Substitutions at the interface between a 65-residue minibinder and a VOC family protein

The binder covered a largely greasy face of the target, a VOC family protein from Streptomycetaceae. Strands lined with leucine and aromatic side chains formed its centre. A loop carrying a proline and a threonine lay on one side, and a helix with exposed arginines on another. Polar groups, among them a histidine, tyrosines and a glutamate, were scattered around this floor.

Target sequence: MPILKTYARLWADGLDHSLPLLRTLTGAEPDLLFRFHEIELAAIGDFLVIAGPPSERAKYAHASATVVVSDLDELSEALEAAGAVVTTPETASPTGRFLYARHADGAEVEYVEWVPELVRRIVHRSS

Starting binder sequence: NMLLDDEELVKYMKDAFKKNGISPEEFMKKQGMSEEEFRKFLAAMALLSMFMPGFFKDEWDELFN

Structure prediction before any mutation:
Amino acid sequence: MPILKTYARLWADGLDHSLPLLRTLTGAEPDLLFRFHEIELAAIGDFLVIAGPPSERAKYAHASATVVVSDLDELSEALEAAGAVVTTPETASPTGRFLYARHADGAEVEYVEWVPELVRRIVHRSS
Amino acid sequence: NMLLDDEELVKYMKDAFKKNGISPEEFMKKQGMSEEEFRKFLAAMALLSMFMPGFFKDEWDELFN
Repeated sequence: MPILKTYARLWADGLDHSLPLLRTLTGAEPDLLFRFHEIELAAIGDFLVIAGPPSERAKYAHASATVVVSDLDELSEALEAAGAVVTTPETASPTGRFLYARHADGAEVEYVEWVPELVRRIVHRSS
Repeated sequence: NMLLDDEELVKYMKDAFKKNGISPEEFMKKQGMSEEEFRKFLAAMALLSMFMPGFFKDEWDELFN
């Protein structure tokens, strides 16, 4: 269940408001930058900026992080043993699989396992 | 600096559709998309499925489960 990469989610009205500060703080340019409908996303350092109208980004606001793990089954077992609750069960997606969990302290996180090709391209490149 | 190329994302998603028994061409036609619209849709879906897959949980359940 090793954590491969953690993205702290940040919420914004637009990327143009967020990126200047994050470039300064991280010393990096975005690794990924794209737009889909009214949502803009940027991965920069260990941040994932989710920008757009409040109504559009509210769907993602309950989880504070995206955490990439190597083995979602092993992670799920560790979460349960620690008293966390899986709030969205393990679900397949085109790029791997995911779940949501709420930790005993109330934090909610989206845990994802990417197919190996994507881990190589994104995790090993940025580390 | 491009982390992932749109063409690579599109190819990856078409392969994922095929592995799950979904013809990308038939899906595109059922949705009424042009080739260009479909390419953009697939690239966006790949990126969303990597970082925020829960956004499309119902769609993933329908297509891949």

The structures were computed, and every statement that one design binds better or worse is likewise a prediction drawn from a modelled interface, not a measurement. In the starting model, the binder's third helix lay over target residues Leu32, Phe34, Phe36 and Trp114. Its first helix and N-terminal loop faced Pro94, Leu118 and Arg121, and its fourth helix faced Tyr60, Phe98 and Glu110. Each round below compared one substitution with the working design, meaning the best design up to that point.

1. The first round tested S49K on the third helix. Binder Ser49 packed on target Pro94 and Thr95 and hydrogen-bonded to Thr95 through both its side chain and its backbone. The substitution ranked worse, and the working design stayed as it was. Lys49 had no reliably modelled position, so its contacts cannot be read. Probably the long, charged chain was a poor replacement for a small hydroxyl that had paired with the threonine.

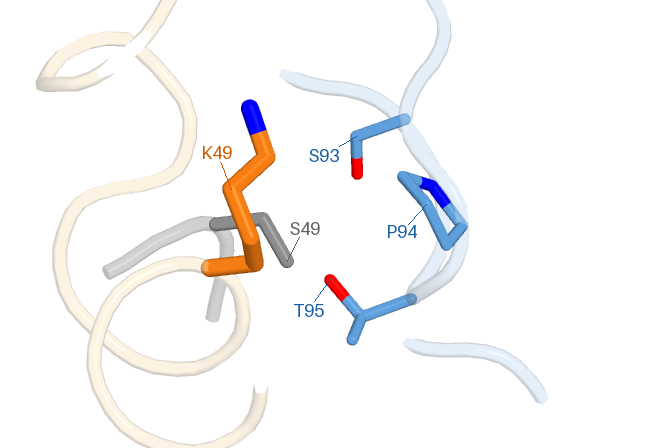
Close-up of S49K, with the old side chain in gray, the new one in orange and target residues Ser93, Pro94 and Thr95 in blue. Here and below, any dashes link polar atoms that lie close in one sampled model; some don't hold up in repeat predictions, and the text doesn't count them.

2. Two positions earlier on the same helix, the second round tried L47F. Binder Leu47 packed on target Leu32 and Phe34. The modelled interface came out about level with the working design, which was kept. Phe47 held both contacts and reached Leu41, Ala43 and Leu48 as well, while the binder's Leu4 and Tyr12 lost contacts with Arg121, Pro94 and Val115. The broader packing may simply have been offset by those losses.

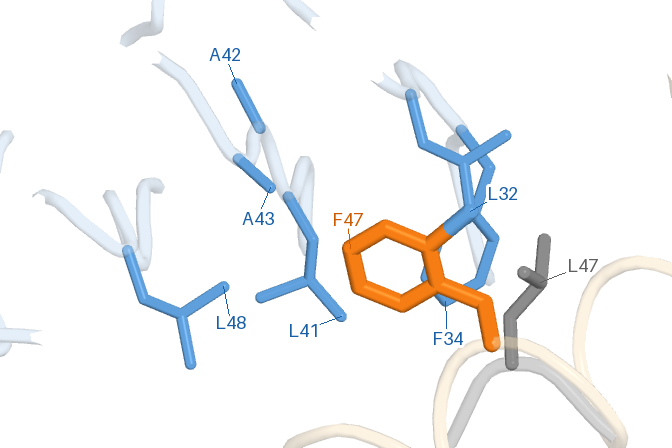
Close-up of L47F, as tried in round 2, with target residues Leu32, Phe34, Leu41, Ala42, Ala43 and Leu48.

3. The third round moved to the N-terminal loop with L4F. There, binder Leu4 packed only on target Arg121. This substitution was predicted to bind more tightly, and it was carried forward into the working design. Phe4 kept Arg121 and added Leu118, although the binder's Tyr12 lost its packing on Pro94. The likely reason is size: the larger aromatic ring could cover more of the target helix.

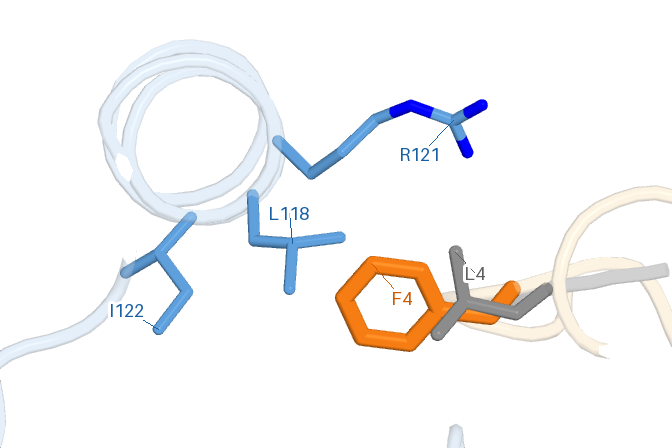
Close-up of L4F, with target residues Leu118, Arg121 and Ile122.

4. G54D came next, at the start of the fourth helix. Binder Gly54 has no side chain, and its one listed contact was a backbone hydrogen bond to target Glu110. A large predicted gain followed, and Asp54 joined the working design. The new side chain hydrogen-bonded to His62 and Tyr100 and packed on Tyr60 and Tyr100. Its negative charge also sat near that of Glu110, normally a drawback, but the new polar partners presumably outweighed it.

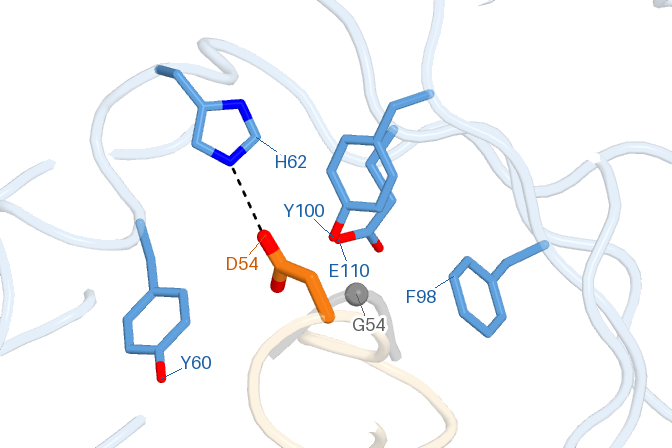
Close-up of G54D, with target residues Tyr60, His62, Phe98, Tyr100 and Glu110.

5. In the fifth round, F51Y added a hydroxyl to a buried ring on the third helix. Binder Phe51 packed on target Tyr7, Leu32, Leu48 and Trp114, and its backbone hydrogen-bonded to Arg9 and Thr66. The substitution ranked far worse and was dropped. Tyr51 did gain a hydrogen bond to Tyr7 and kept the old packing, but the backbone bonds to Arg9 and Thr66 disappeared. A polar group in so greasy a pocket may also have carried a cost.

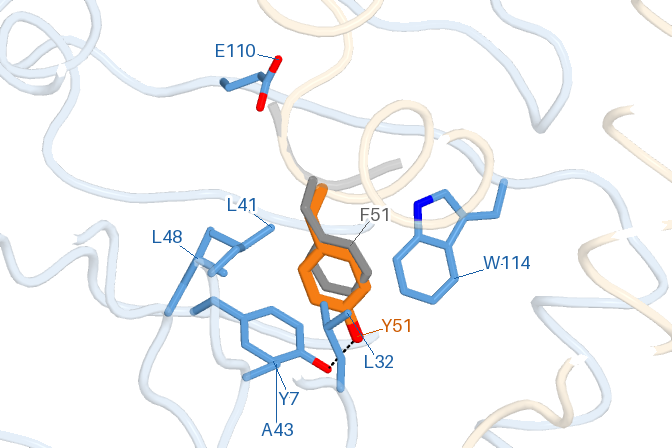
Close-up of F51Y, with target residues Tyr7, Leu32, Leu41, Ala43, Leu48, Glu110 and Trp114.

6. L48Y was the sixth substitution, also on the third helix, where binder Leu48 packed on target Phe34 and Phe36. The modelled interface deteriorated sharply, so leucine was retained. On paper Tyr48 did well: it kept both phenylalanines, added Ile39 and Leu41, and hydrogen-bonded to the backbone of Phe36 and Ile39. Elsewhere, binder residues Phe4, Ala16 and Met45 each lost a contact. These changes do not account for so large a drop.

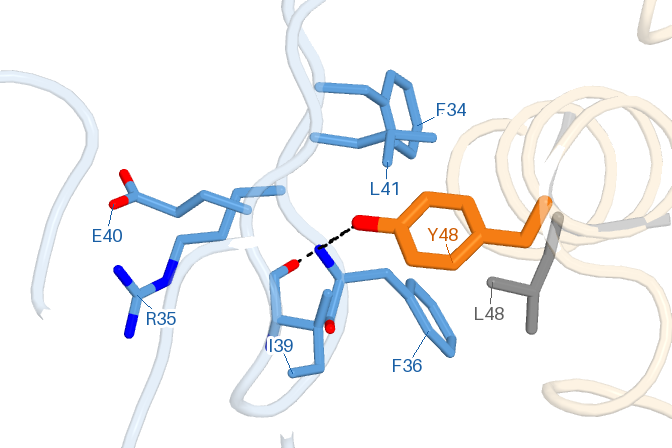
Close-up of L48Y, with target residues Phe34, Arg35, Phe36, Ile39, Glu40 and Leu41.

7. The seventh round placed a proline within the third helix, as A46P. Binder Ala46 came only marginally near target Thr95. The result was a large predicted loss, and alanine stayed. Pro46 made no more of Thr95 than alanine had, but the binder settled differently on the target, and Phe4 lost Trp114 and Leu118. Proline fits poorly inside helices, so a disturbed backbone is a reasonable inference.

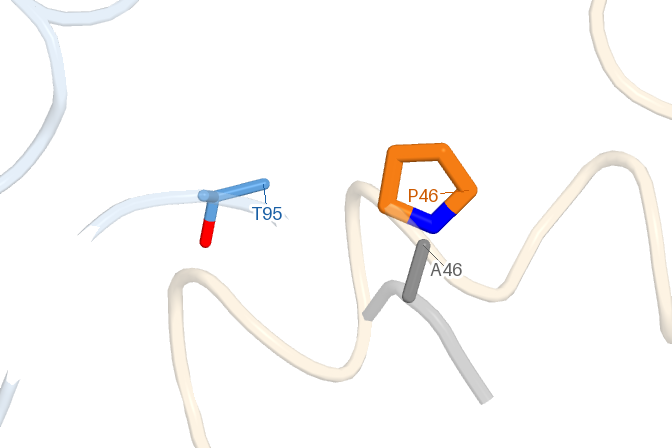
Close-up of A46P, with target residue Thr95.

8. For the eighth round, L3M changed the N-terminal loop. Binder Leu3 packed on target Asp31 and Ile122 and shared a backbone-to-backbone hydrogen bond with Asp31. Methionine ranked worse here, and the working design was unchanged. Met3 reproduced every one of those contacts. The only listed difference was that neighbouring Phe4 no longer packed on Trp114, which is thin evidence for a cause.

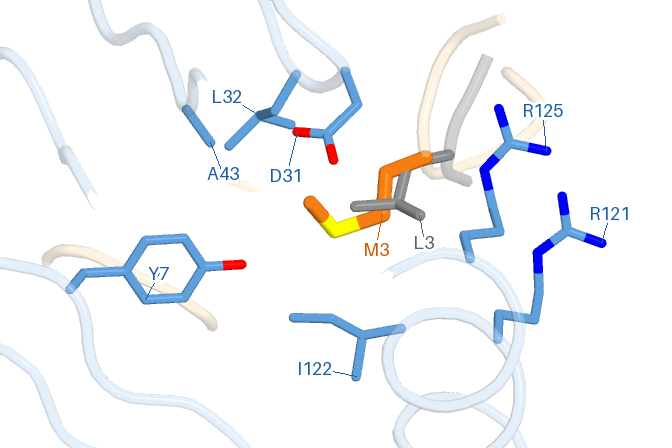
Close-up of L3M, with target residues Tyr7, Asp31, Leu32, Ala43, Arg121, Ile122 and Arg125.

9. L47F returned in the ninth round, now in a working design that carried Phe4 and Asp54. Binder Leu47 still packed on target Leu32 and Phe34. This time the substitution was expected to hurt binding badly, and it was rejected. Phe47 kept Leu32 but lost Phe34, while Phe4 lost Trp114 and Leu118 and Leu3 lost Asp31. A new salt bridge from binder Asp6 to Arg121 did not compensate. The larger ring seems to have fitted less well in this background.

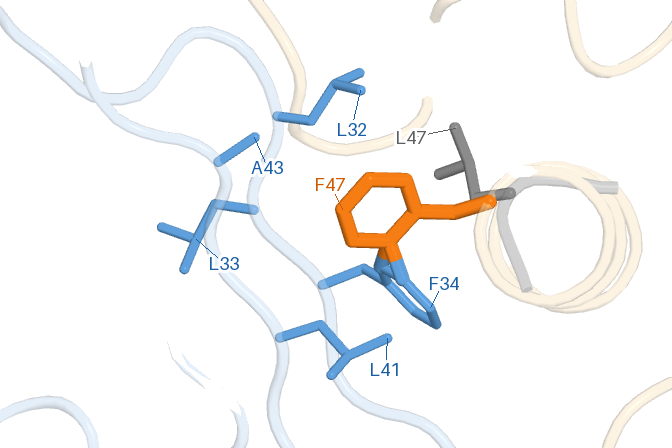
Close-up of L47F, as tried in round 9, with target residues Leu32, Leu33, Phe34, Leu41 and Ala43.

10. A subtler change at position 48, L48I, made up the tenth round. Binder Leu48 packed on target Phe34 and Phe36. Isoleucine was predicted to bind more weakly, and leucine kept its place. Ile48 held Phe34, exchanged Phe36 for Leu32 and Leu41, and came with a shift of the whole binder in which Phe4 left Leu118 and Arg121. Since the two side chains are equally greasy and equal in size, the difference in branching is the plausible culprit.

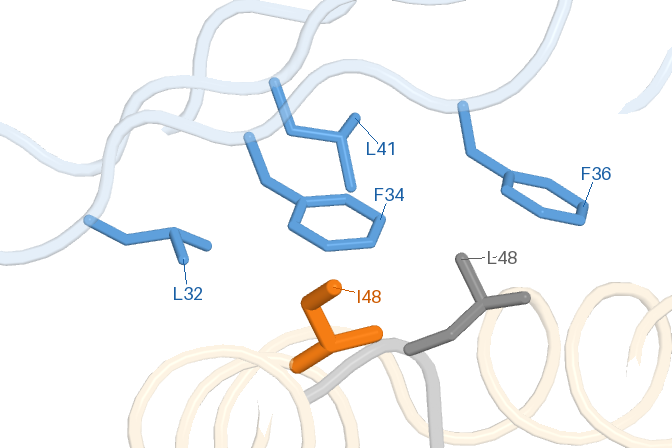
Close-up of L48I, with target residues Leu32, Phe34, Phe36 and Leu41.

11. E8K reversed a charge on the first helix in the eleventh round. Binder Glu8 formed a salt bridge with target Arg121 and packed on Leu118. The substitution ranked far worse, leaving the working design intact. Lys8 found a new salt bridge with Glu117, yet it also placed its positive charge close to that of Arg121. Exchanging an attraction for a repulsion at that arginine probably contributed.

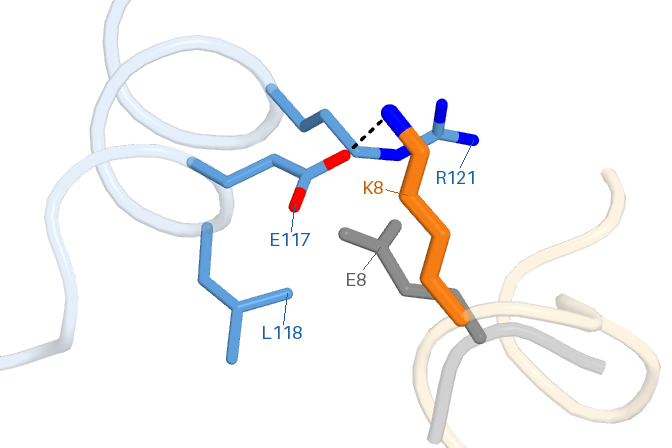
Close-up of E8K, with target residues Glu117, Leu118 and Arg121.

12. On the fourth helix, the twelfth round replaced an acid with a large aromatic residue, D58W. Binder Asp58 hydrogen-bonded to target Tyr60. The predicted loss was large, and aspartate remained. Trp58 settled into no lasting contact with the target, and the binder's Asp54 lost its hydrogen bond to His62. Losing a polar partner for Tyr60, with nothing gained in exchange, offers a likely explanation.

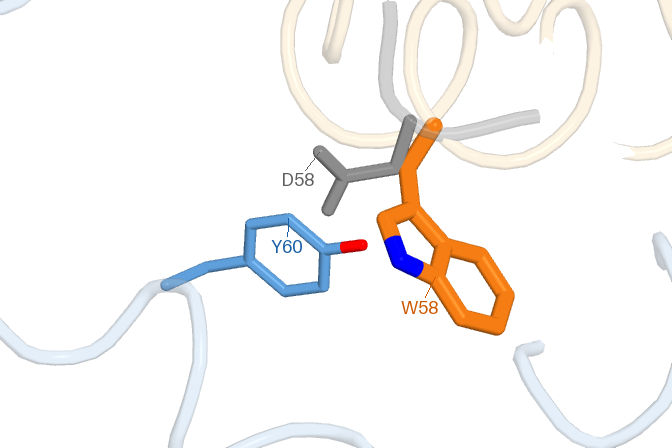
Close-up of D58W, with target residue Tyr60.

13. The thirteenth round tested D5M in the N-terminal loop. Binder Asp5 lay near target Arg121 but made little real contact with it. Despite its extra reach, the substitution ranked worse and was set aside. Met5 packed on Arg121 and Ile122, while Phe4 lost Trp114 and Leu118 and Leu47 lost Leu32. Removing a negative charge beside an arginine may have added to the harm.

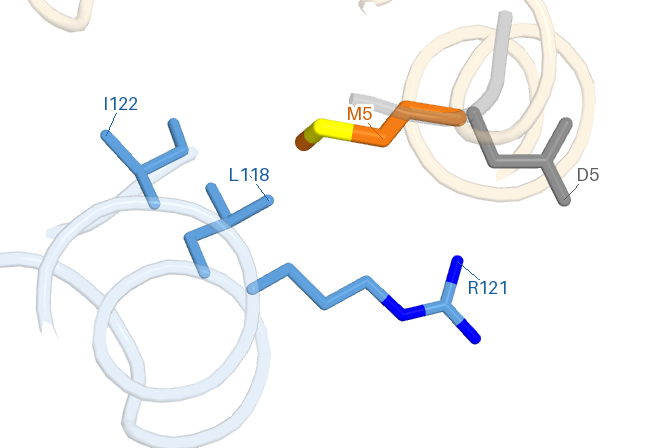
Close-up of D5M, with target residues Leu118, Arg121 and Ile122.

14. Position 46 was revisited with A46F in the fourteenth round. Binder Ala46 made only slight contact with target Thr95. The modelled interface again deteriorated by a wide margin, and alanine was kept. Phe46 packed on Thr95 and Leu118, but Phe4 lost Trp114, and Tyr12 exchanged Val115 and Leu118 for Pro94. A bulky ring in a spot that had held a methyl group probably crowded its neighbours.

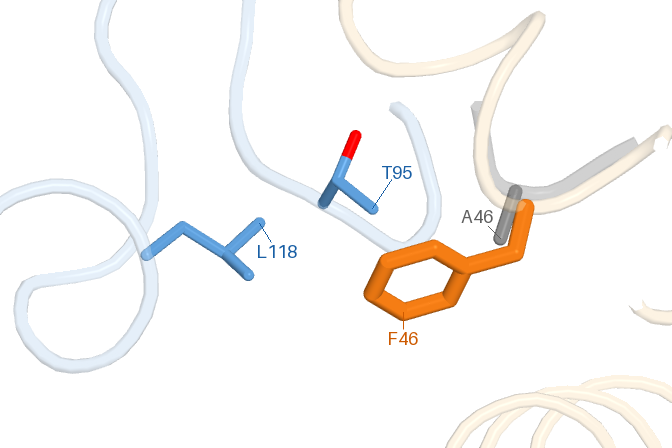
Close-up of A46F, with target residues Thr95 and Leu118.

15. M50V shortened a greasy side chain on the third helix in the fifteenth round. Binder Met50 packed on target Thr95, Trp114 and Leu118, with a backbone hydrogen bond to Trp114. Valine was predicted to bind far more weakly, so methionine stayed. Val50 kept every one of these contacts, and the listed losses fell on Phe4 and Tyr12. The shorter chain may have filled the space less well, but the contacts do not show this directly.

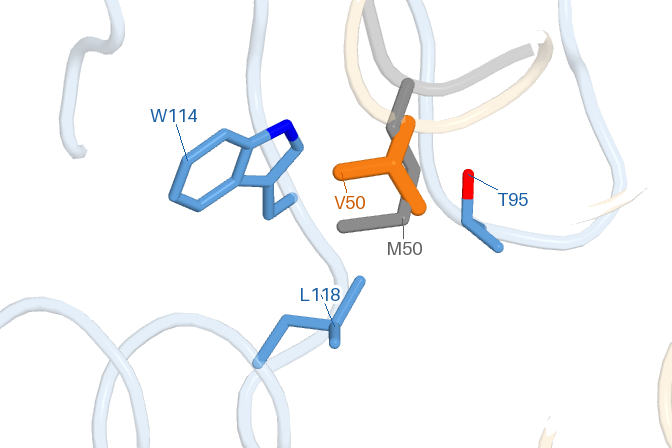
Close-up of M50V, with target residues Thr95, Trp114 and Leu118.

16. P53G, beside Asp54 on the fourth helix, was the substitution of the sixteenth round. Binder Pro53 packed on target Phe98, Glu110 and Val112. The change ranked better and entered the working design. Gly53 gave up that packing, and its backbone hydrogen-bonded to Tyr100 and Glu110 instead. Without proline's ring, the backbone was presumably freer to make these bonds.

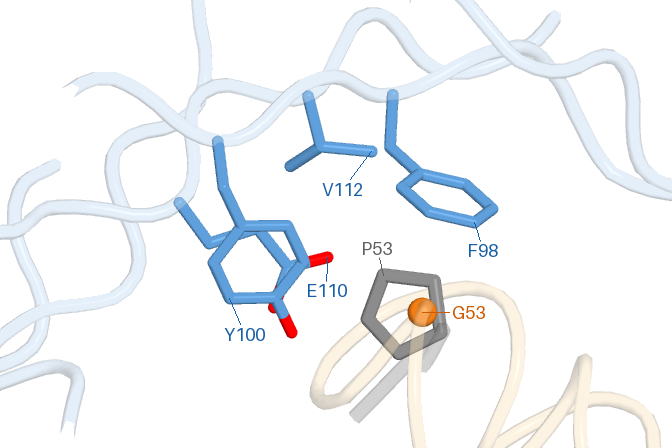
Close-up of P53G, with target residues Phe98, Tyr100, Glu110 and Val112.

17. The seventeenth round returned position 4 to its original residue, as F4L. Binder Phe4 now packed on target Leu32, Trp114, Leu118 and Arg121. No clear difference in predicted binding emerged, and phenylalanine was retained. Leu4 lost Trp114, picked up Ile122 and kept the other three. With one greasy contact exchanged for another, near parity is unsurprising.

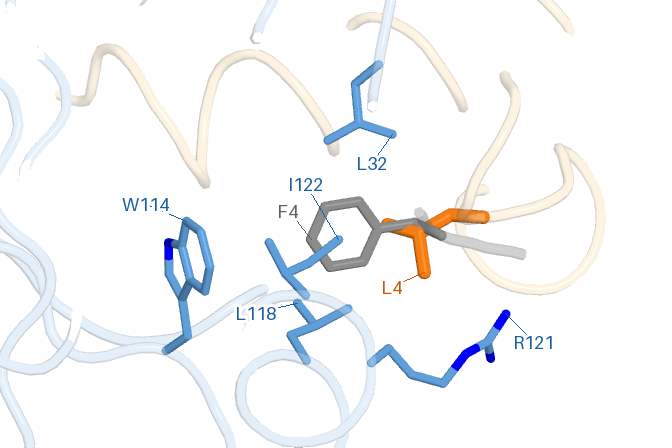
Close-up of F4L, with target residues Leu32, Trp114, Leu118, Arg121 and Ile122.

18. F56Y, on the fourth helix, followed in the eighteenth round. Binder Phe56 packed on target Ser93 and Pro94. The two versions ranked about equally, and the working design did not change. Tyr56 packed on the same two residues, and its added hydroxyl had no listed hydrogen bond to the target, which fits the neutral result.

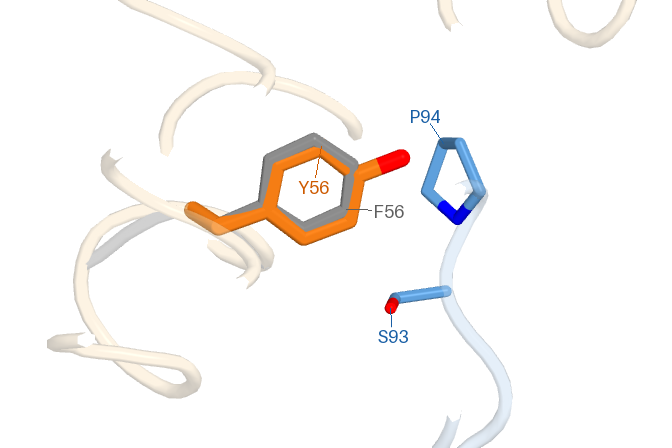
Close-up of F56Y, with target residues Ser93 and Pro94.

19. The nineteenth round tried L3I in the N-terminal loop. Binder Leu3 packed on target Asp31, Ile122 and Arg125 and shared its backbone-to-backbone hydrogen bond with Asp31. Predicted binding was essentially unchanged, and leucine stayed. Ile3 kept the hydrogen bond, Asp31 and Arg125 but lost Ile122, while Tyr12 gained Pro94. Two greasy side chains of equal size would be expected to behave similarly here.

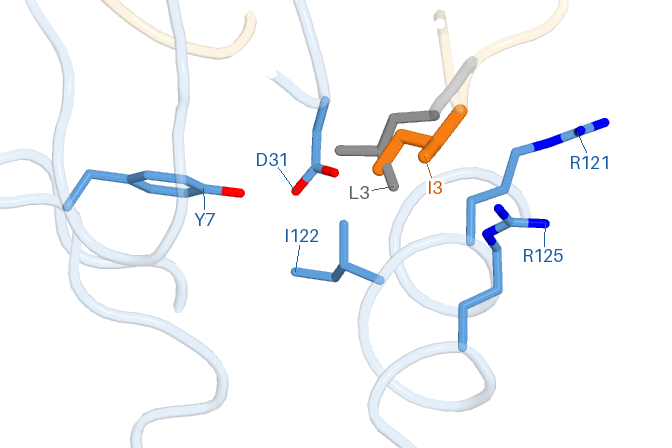
Close-up of L3I, with target residues Tyr7, Asp31, Arg121, Ile122 and Arg125.

The overall best was therefore the working design left by the sixteenth round, which carried L4F, G54D and P53G. It ranked far better than the starting design, and its interface was modelled with confidence.

Final binder sequence: NMLFDDEELVKYMKDAFKKNGISPEEFMKKQGMSEEEFRKFLAAMALLSMFMGDFFKDEWDELFN

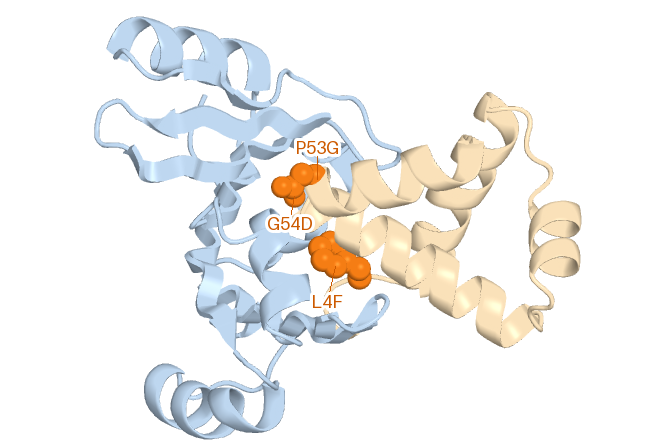
The whole final complex, with the target in pale blue, the binder in pale orange and the side chains that differ from the start as orange spheres.

Taken together, the predictions favor a binder that sets a greasy third helix on the target's strands and surrounds it with well-placed polar groups. At the centre, Leu47 and Leu48 covered target Leu32, Phe34 and Phe36, while Met50 and Phe51 covered Trp114 and its neighbours. Leucine was the safest choice at 48, where both tyrosine and isoleucine lost ground. It was also the safer choice at 47, although phenylalanine was neutral there in the starting background. Methionine at 50 and phenylalanine at 51 were each preferred to the single alternative tried.

Around that core, the predictions favor an acid at 54, facing target His62 and Tyr100, which gave the clearest gain. They also favor glycine at 53, where backbone hydrogen bonds replaced packing, though this was tested only with Asp54 already present. Acids suited position 8, opposite Arg121, and position 58, beside Tyr60, and a small hydroxyl suited position 49, next to Thr95. Position 4 called for a greasy side chain: phenylalanine helped early, but leucine later did about as well, so the need for an aromatic ring remains uncertain. Leucine and isoleucine were interchangeable at 3, as were phenylalanine and tyrosine at 56.

The predictions advise against positive charge near Arg121, proline or bulk at position 46, and added polarity in the pocket around Phe51. They also caution against judging a substitution by its new contacts alone, since several that gained contacts still ranked worse.